# Point mutations in a nanobody against cyclic pyranopterin monophosphate synthase

The target is cyclic pyranopterin monophosphate synthase from Bradyrhizobium diazoefficiens.

Target sequence: MARKPSKTRPSKAKSGPALTHIGATGEARMVDVSDKPATERLAVAEGRVLMTRATLDLIVSGNAKKGDVLGTARIAGIMAAKRTSELIPLCHPLALSKVTVDIEPDAKLPGCLVRASVKVTGPTGVEMEALTAVSVACLTIYDMIKAVERGVRIEGIHLVEKLGGKSGHYRA

Starting nanobody, numbered sequentially along the chain: QLQLVESGGGLVQAGGSMRLSCAASRNIADLSMGWHRQAPGKQRELVAKIIEDVTFYADSVKGRFTISRDNTKNTVYLQMNSLKVEDTAVYYCAAYDFKPRRDYWGQGTQVTVSS

Backbone model:
């Protein structure tokens, strides 16, 4: 005869990590940050856009003439960071203090290495803003070169480091 | 390649102050810089970190230690105040570089806090 589970106390276990965007009934919900202090917070994310060396050379030569692909992607990433709460449904809107997006051609990949740094003074971290900036910058690179190479790959988008807030430091 | 050289360690009485320096062999403005420590028989732990102008401190040192840097001298500092015997450790300077995505470590400097 199978053992019955019914004798446990009604209290929930409070130890261990828990999903914060999921309520007790499994519904998605926004985390309440009303009691969190506004502190300085920083997040850094990176990713890569992989392509043939021939395509990379076109980016480098074209960017030198017009500043077209890399400059456009940099600005797209910055704009995306500011609009993260419009794209990621449960993220809080934040007034960002600084967003930088750096895109470096790398012959060894070959491809572009994309890095975003986002800073805020606010009640929650900016990990999603940094990740979104990198993601949209990568998508913008792809869009601008797809006529030359459809096999371009976007890979390795991840959080590199975060500082500040109650959860403190993280490093990949 | 990046080289990091710590200095400023030594013997100090509890309650005292000490400043550690970490000289880097090249520009550090774009690096994640930090201090770690390892007490005898313990694992190395992060003490403080600075990225751009945002700082992080381990709970055990908050309010007592301050990390700072001078990018014109390629140097990172750790000001340690109100030192406790428990702060006795070898202190290591560390850097993380975006390209080639690599950690760099100094050789360490001994800090000994006597009662």
């Amino acid at each position: 005869m199978a053992r019955k589970p019914s004798k446990t106390r009604p209290s929930k276990a409070k130890s261990g990590p828990a999903l914060t965007h999921i309520g007790a009934t499994g519904e998605a919900r926004m985390v309440d940050v009303s009691d969190k202090p506004a502190t300085e917070r920083l997040a850094v994310a990176e990713g890569r856009v992989l392509m043939t060396r021939a395509t990379l050379d076109l980016i480098v030569s074209g960017n030198a003439k017009k500043g077209d692909v890399l400059g456009t992607a940099r600005i797209a990433g910055i704009m995306a960071a500011k609009r993260t709460s419009e794209l990621i449904p449960l993220c809080h809107p934040l007034a960002l203090s600084k967003v930088t997006v750096d895109i470096e051609p790398d012959a060894k990949l070959p491809g572009c290495l994309v890095r975003a740094s986002v800073k805020v003074t606010g009640p929650t971290g900016v990990e999603m803003e940094a990740l979104t900036a990198v993601s949209v910058a990568c998508l913008t690179i792809y869009d601008m070169i797809k006529a030359v190479e459809r096999g371009v790959r976007i890979e390795g988008i991840h959080l590199v480091e975060k500082l500040g807030g109650k959860s403190g430091h993280y490093r990949a | 390649q990046l080289q990091l050289v710590e200095s400023g360690g030594g013997l100090v009485q509890a309650g005292g102050s000490m400043r550690l320096s970490c000289a880097a062999s090249r520009n550090i403005a774009d690096l994640s810089m930090g201090w770690h420590r390892q007490a005898p028989g313990k694992q190395r732990e992060l003490v403080a970190k600075i990225i751009e102008d945002v700082t992080f401190y381990a709970d055990s040192v908050k309010g007592r230690f301050t990390i700072s840097r001078d990018n014109t001298k390629n140097t990172v500092y750790l000001q340690m105040n109100s030192l406790k015997v428990e702060d006795t450790a070898v202190y290591y300077c560390a850097a993380y570089d975006f390209k080639p995505r690599r950690d760099y470590w100094g050789q360490g400097t001994q800090v000994t806090v006597s009662s």

All structures and outcomes here are computed predictions, and none comes from a measurement.

## 1. Phe56Asn

Binder Phe56, in CDR2, rests against target Leu163, Gly168 and His169. With the smaller, polar asparagine in its place, the candidate ranks about level with the starting design, which remains the incumbent.

Asn56 touches only target Gly168, while binder Glu52 gains a contact with target Leu42. The packing supplied by the aromatic ring appears to bring little net benefit.

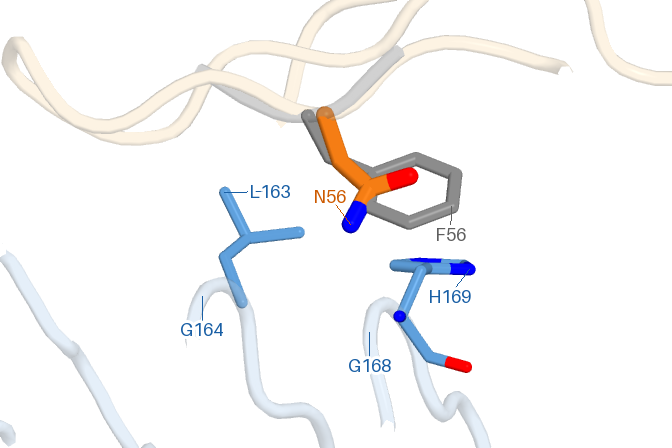
Phe56Asn, with the old side chain in gray, the new one in orange, and target Leu163, Gly164, Gly168 and His169 in blue. Throughout, dashed lines are the polar contacts of just the one model drawn; only those that persist from model to model count as bonds in the text.

## 2. Lys49Arg

Binder Lys49, in CDR2, forms a salt bridge with target Glu161, lies against Leu163 and His169, and sits near the like charge of Arg171. Arginine leaves predicted affinity essentially unchanged, and the incumbent stays.

Arg49 reproduces all of these interactions, including the approach to target Arg171. The site seems to accommodate either long, positive side chain equally well.

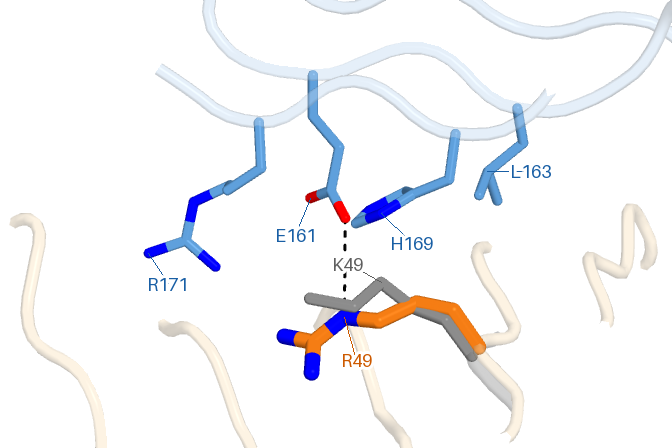
Lys49Arg beside target Glu161, Leu163, His169 and Arg171.

## 3. Val54Leu

This mutation lengthens binder Val54, a CDR2 residue that touches target Leu42, Lys119 and Leu163. It is predicted to be harmless but brings no gain, so valine is kept.

Leu54 still meets target Leu42 and Lys119, but not Leu163. Binder Ser32 and Ile51 also lose their contacts with target Glu161, and binder Leu46 parts from target His169. The contacts do not explain why these losses cost so little.

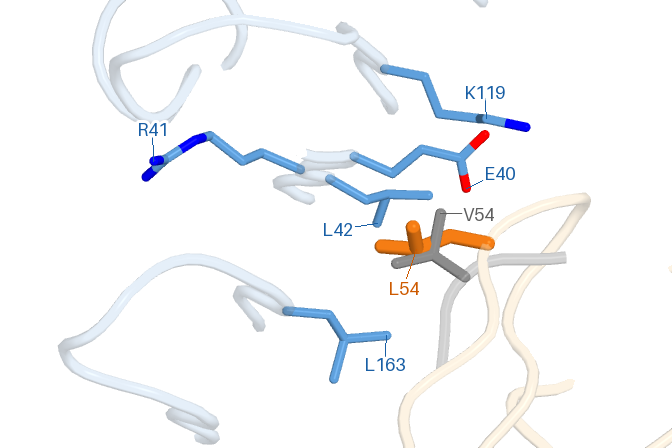
Val54Leu with target Glu40, Arg41, Leu42, Lys119 and Leu163.

## 4. Lys49His

Histidine replaces binder Lys49, which pairs with target Glu161 and lies along Leu163 and His169. The candidate ranks worse than the incumbent and is set aside.

The modelled complex is too uncertain for new contacts to be assigned. Histidine is shorter, less flexible and mostly uncharged, and its ring may fit poorly where lysine and arginine both fit, but this candidate cannot separate shape from charge.

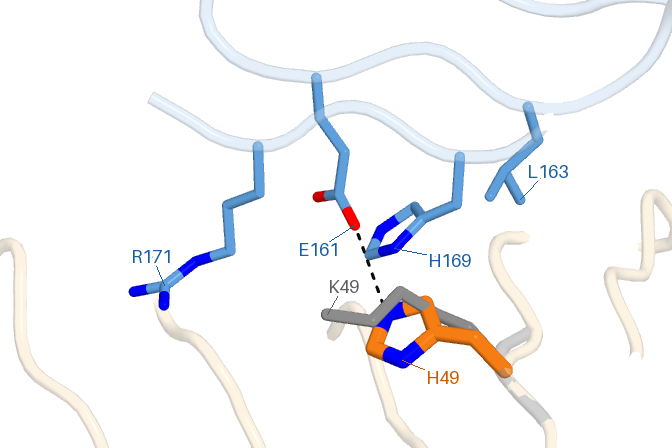
Lys49His shown with target Glu161, Leu163, His169 and Arg171.

## 5. Phe98Tyr

Binder Phe98, in CDR3, contacts target Glu46, Leu113 and Arg115, and tyrosine adds a hydroxyl to its ring. Predicted affinity increases greatly, and this candidate becomes the incumbent.

The ring leaves target Glu46 and Leu113 to lie against Val44, Arg115 and Val160. Tyr98 forms a hydrogen bond with target Glu161, and its backbone forms another with Arg115. Nearby, binder Arg101 gains contact with target Val160 and no longer sits close to the positive target Arg48. The hydroxyl probably anchors the ring over the nonpolar valines, which may settle the neighboring part of the loop as well.

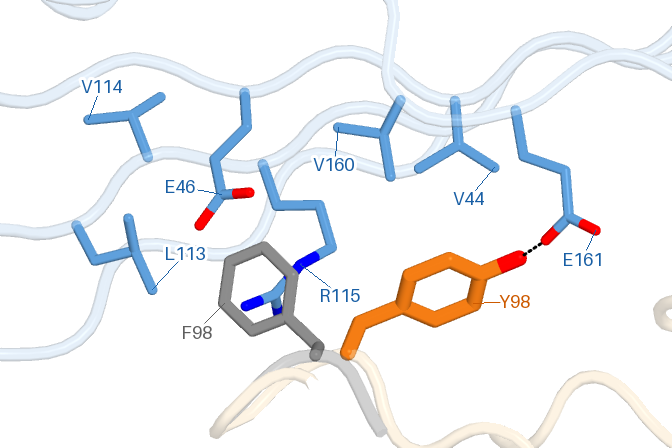
Phe98Tyr among target Val44, Glu46, Leu113, Arg115, Val160 and Glu161.

## 6. Lys99His

Binder Lys99, next along CDR3, lies against target Glu104 and forms a salt bridge with it. The histidine candidate ranks neither clearly higher nor lower than the incumbent, and lysine stays.

His99 gives up the salt bridge and touches target Leu113 instead. Either the new packing compensates, or the ion pair is worth little, as is common for charges exposed to water.

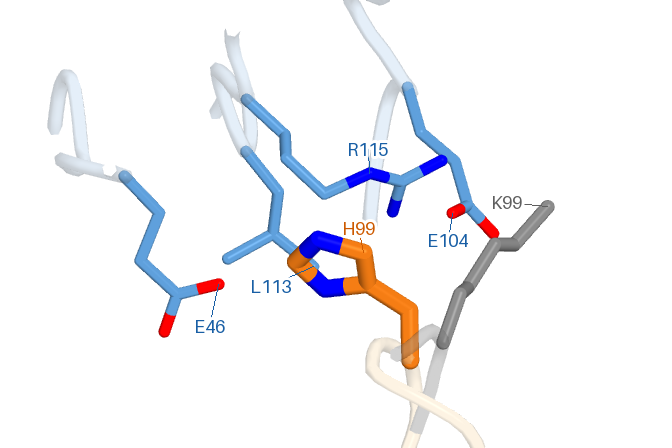
Lys99His near target Glu46, Glu104, Leu113 and Arg115.

## 7. Ser32Asp

In CDR1, binder Ser32 is hydrogen-bonded to target Glu161. With aspartate here, the candidate is expected to be a weaker binder and is not carried forward.

Asp32 forms a salt bridge with target Arg115 but brings a negative charge close to Glu161, and the nanobody shifts on the target. Among the changes, binder Leu46 and Lys49 lose contact with target His169, binder Glu52 approaches the like-charged target Asp102, and binder Asp53 pairs with target Lys98. Repulsion and the altered fit likely outweigh the new salt bridges.

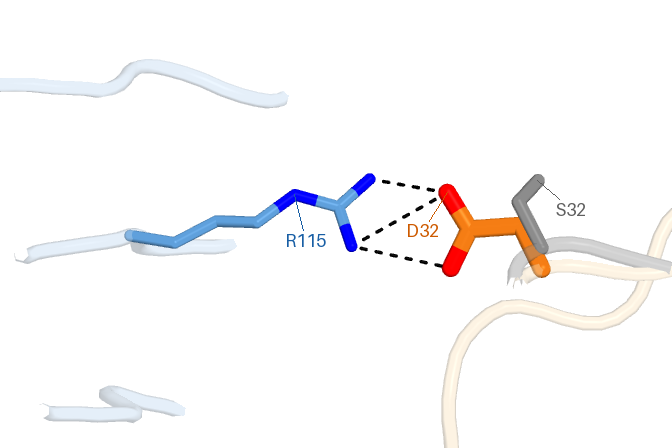
Ser32Asp and target Arg115, with the previous binder superimposed on the new pose.

## 8. Tyr96Arg

In the incumbent, Tyr96 of the binder's CDR3 leans on target Arg171. Exchanging it for arginine is predicted to be very harmful, and the incumbent stands.

Arg96 still touches target Arg171 and adds a hydrogen bond to the backbone of Ala172, but positive charges now sit side by side. Binder Ser32 loses its hydrogen bond to target Glu161, while binder Phe56 gains contact with target Leu163. An aromatic ring is a good neighbor for arginine, so trading it for a like charge plausibly accounts for the drop.

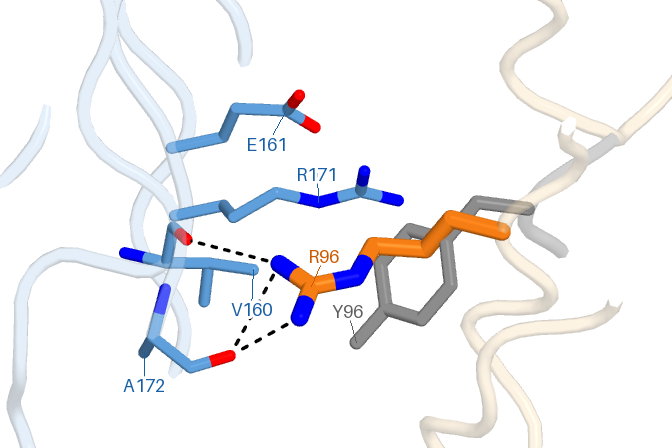
Tyr96Arg with target Val160, Glu161, Arg171 and Ala172.

## 9. Lys99Pro

Proline takes the place of binder Lys99, the salt-bridge partner of target Glu104. Predicted affinity decreases sharply, so the mutation is discarded.

Pro99 touches target Leu113 and Arg115, and binder Arg101 loses contact with target Val160. The missing salt bridge is unlikely to be the main cause, since histidine gives it up without penalty. More probably proline, which restricts the backbone and lacks an amide hydrogen, distorts the loop that presents binder Tyr98 and Arg101.

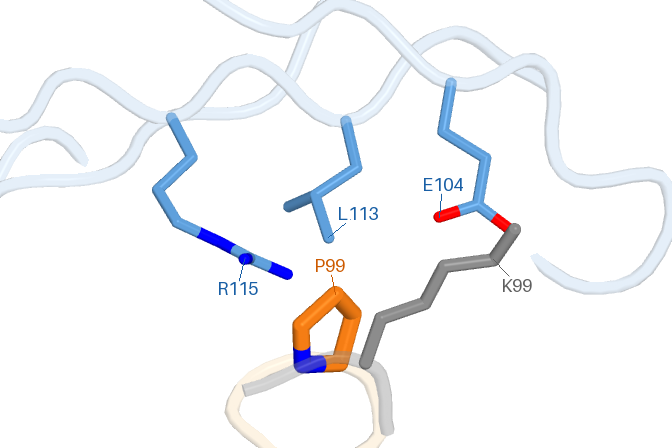
Lys99Pro beside target Glu104, Leu113 and Arg115.

## 10. Arg101Thr

Binder Arg101, in CDR3, forms a salt bridge with target Glu46 and a hydrogen bond with His158, and lies across His158 and Val160. The threonine candidate ranks lower, and arginine is retained.

Thr101 makes no persistent contact with the target. It is uncharged and presumably too short to reach a patch where arginine supplies charge pairing, hydrogen bonding and packing together.

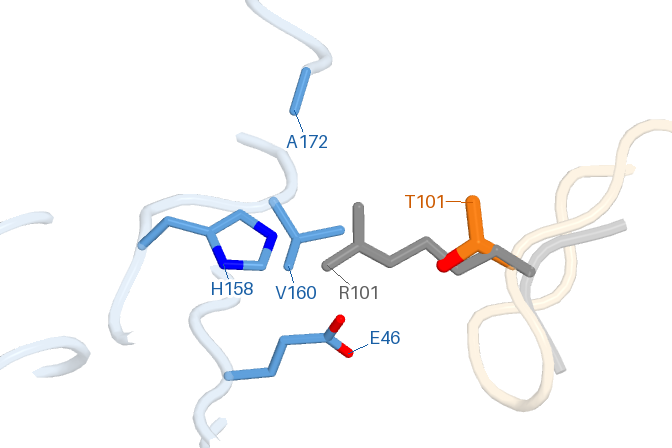
Arg101Thr with target Glu46, His158, Val160 and Ala172.

## 11. Asp53Leu

Binder Asp53, in CDR2, pairs with target Lys119 while lying near the negative target Glu40. Leucine at this position is predicted to be harmful, and the incumbent is unchanged.

Leu53 only grazes target Glu40, and the salt bridge is gone. The attraction to target Lys119 apparently matters more than the repulsion from Glu40, and a hydrophobic side chain finds little to bury itself against in this charged area.

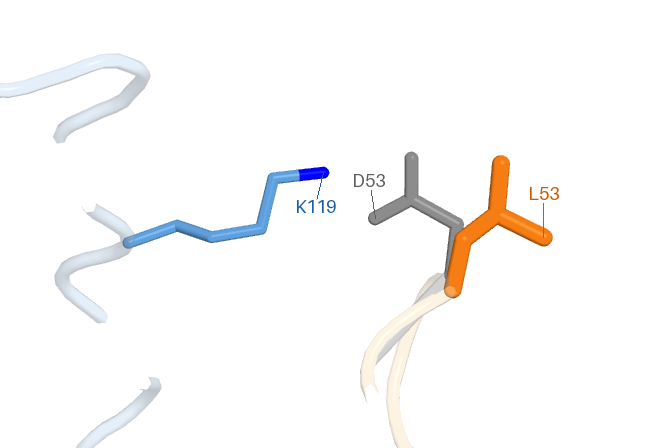
Asp53Leu next to target Lys119.

## 12. Phe56Gly

In the incumbent, binder Phe56 contacts target Gly168 and His169, and glycine removes its side chain altogether. The candidate ranks better and becomes the incumbent, now carrying Phe56Gly + Phe98Tyr.

Gly56 merely brushes target Leu163, so its contacts do not explain the gain. Removing the bulk or freeing the backbone may let CDR2 settle more comfortably. Asparagine gives no such benefit, which could point to something particular to glycine, although that candidate also lacks Tyr98.

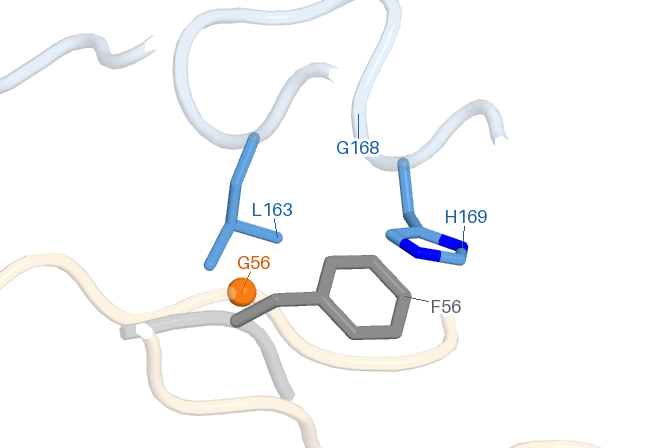
Phe56Gly with target Leu163, Gly168 and His169.

## 13. Arg102Gln

Binder Arg102 lies in CDR3 but has no lasting contact with the target. With glutamine, predicted affinity stays about the same, and the mutation is not adopted.

Gln102 does not engage the target either. The charge at this position appears to matter little, in contrast to the engaged side chain of binder Arg101 beside it.

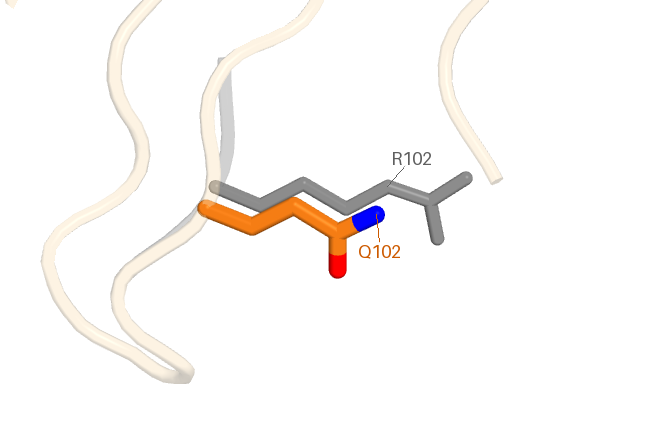
Arg102Gln, with no target residue near enough to be shown.

## 14. Lys49Gln

Glutamine removes the charge of binder Lys49, which pairs with target Glu161, sits near Arg171 and touches Leu163 and His169. The candidate ranks on a par with the incumbent, which keeps its place.

Gln49 preserves the packing against target Leu163 and His169 while shedding both the salt bridge and the repulsion, effects that may roughly cancel. Since arginine and glutamine are tolerated and histidine is not, a long, flexible side chain seems more important here than a positive charge.

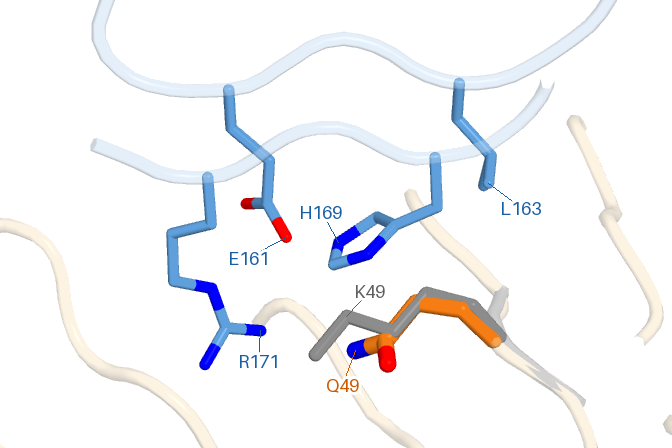
Lys49Gln alongside target Glu161, Leu163, His169 and Arg171.

## 15. Tyr96Asp

Aspartate replaces binder Tyr96, which rests on target Arg171. This candidate is expected to be a much weaker binder, and tyrosine is kept.

Asp96 forms a salt bridge with target Arg171 but also lies near the negative Glu161. Binder Ser32 loses its hydrogen bond to that glutamate, and binder Tyr98 and Arg101 part from target Val44 and Val160, respectively. Both charges fare badly at position 96, probably because each meets a like charge on the target and neither replaces the ring's support of the surrounding interface.

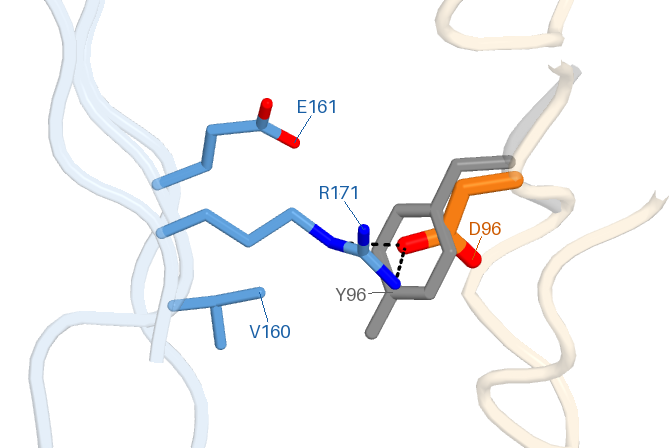
Tyr96Asp with target Val160, Glu161 and Arg171.

## The resulting design and what the target favors

The best design is Phe56Gly + Phe98Tyr. It ranks far higher than the starting nanobody, and its interface is predicted with confidence.

Final sequence: QLQLVESGGGLVQAGGSMRLSCAASRNIADLSMGWHRQAPGKQRELVAKIIEDVTGYADSVKGRFTISRDNTKNTVYLQMNSLKVEDTAVYYCAAYDYKPRRDYWGQGTQVTVSS

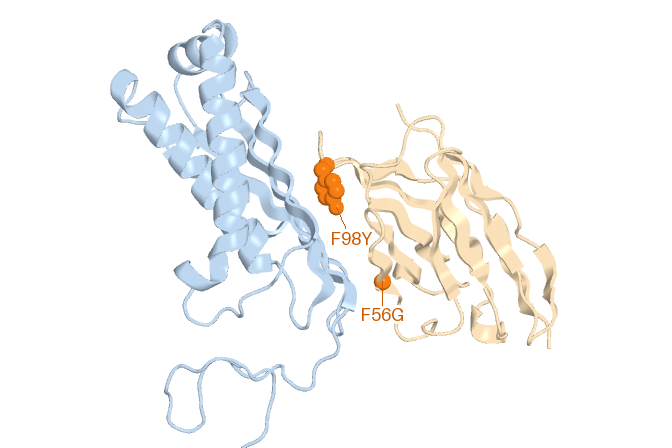
The whole final complex, with the target in pale blue, the binder in pale orange, and the Phe56Gly and Phe98Tyr sites as orange spheres.

The predictions favor a CDR3 that combines packing with well-matched polar contacts. Tyrosine at binder position 98 gives the largest gain, covering target Val44 and Val160 while hydrogen-bonding to Glu161. Binder position 96 does best with its neutral aromatic ring against target Arg171, and position 101 with an arginine that reaches target Glu46 and His158.

In the other binder loops, the predictions favor a small, neutral hydrogen-bonding residue at 32, an acid at 53 facing target Lys119, a long, flexible side chain at 49, and glycine at 56. Binder Ile51 and Val54 cover target Leu42 and Leu163, and binder Glu52 and Asp103 pair with target Lys98 and Arg171, respectively, although of these binder residues only Val54 is tested. Leucine at 54, histidine at 99 and glutamine at 102 are tolerated without benefit.

The predictions disfavor either charge at binder position 96 and proline at 99 most strongly, followed by aspartate at 32, histidine at 49, leucine at 53 and threonine at 101. Target Glu161 lies close to both Arg115 and Arg171, so a new charge in this area is liable to gain a salt bridge only at the price of a repulsion.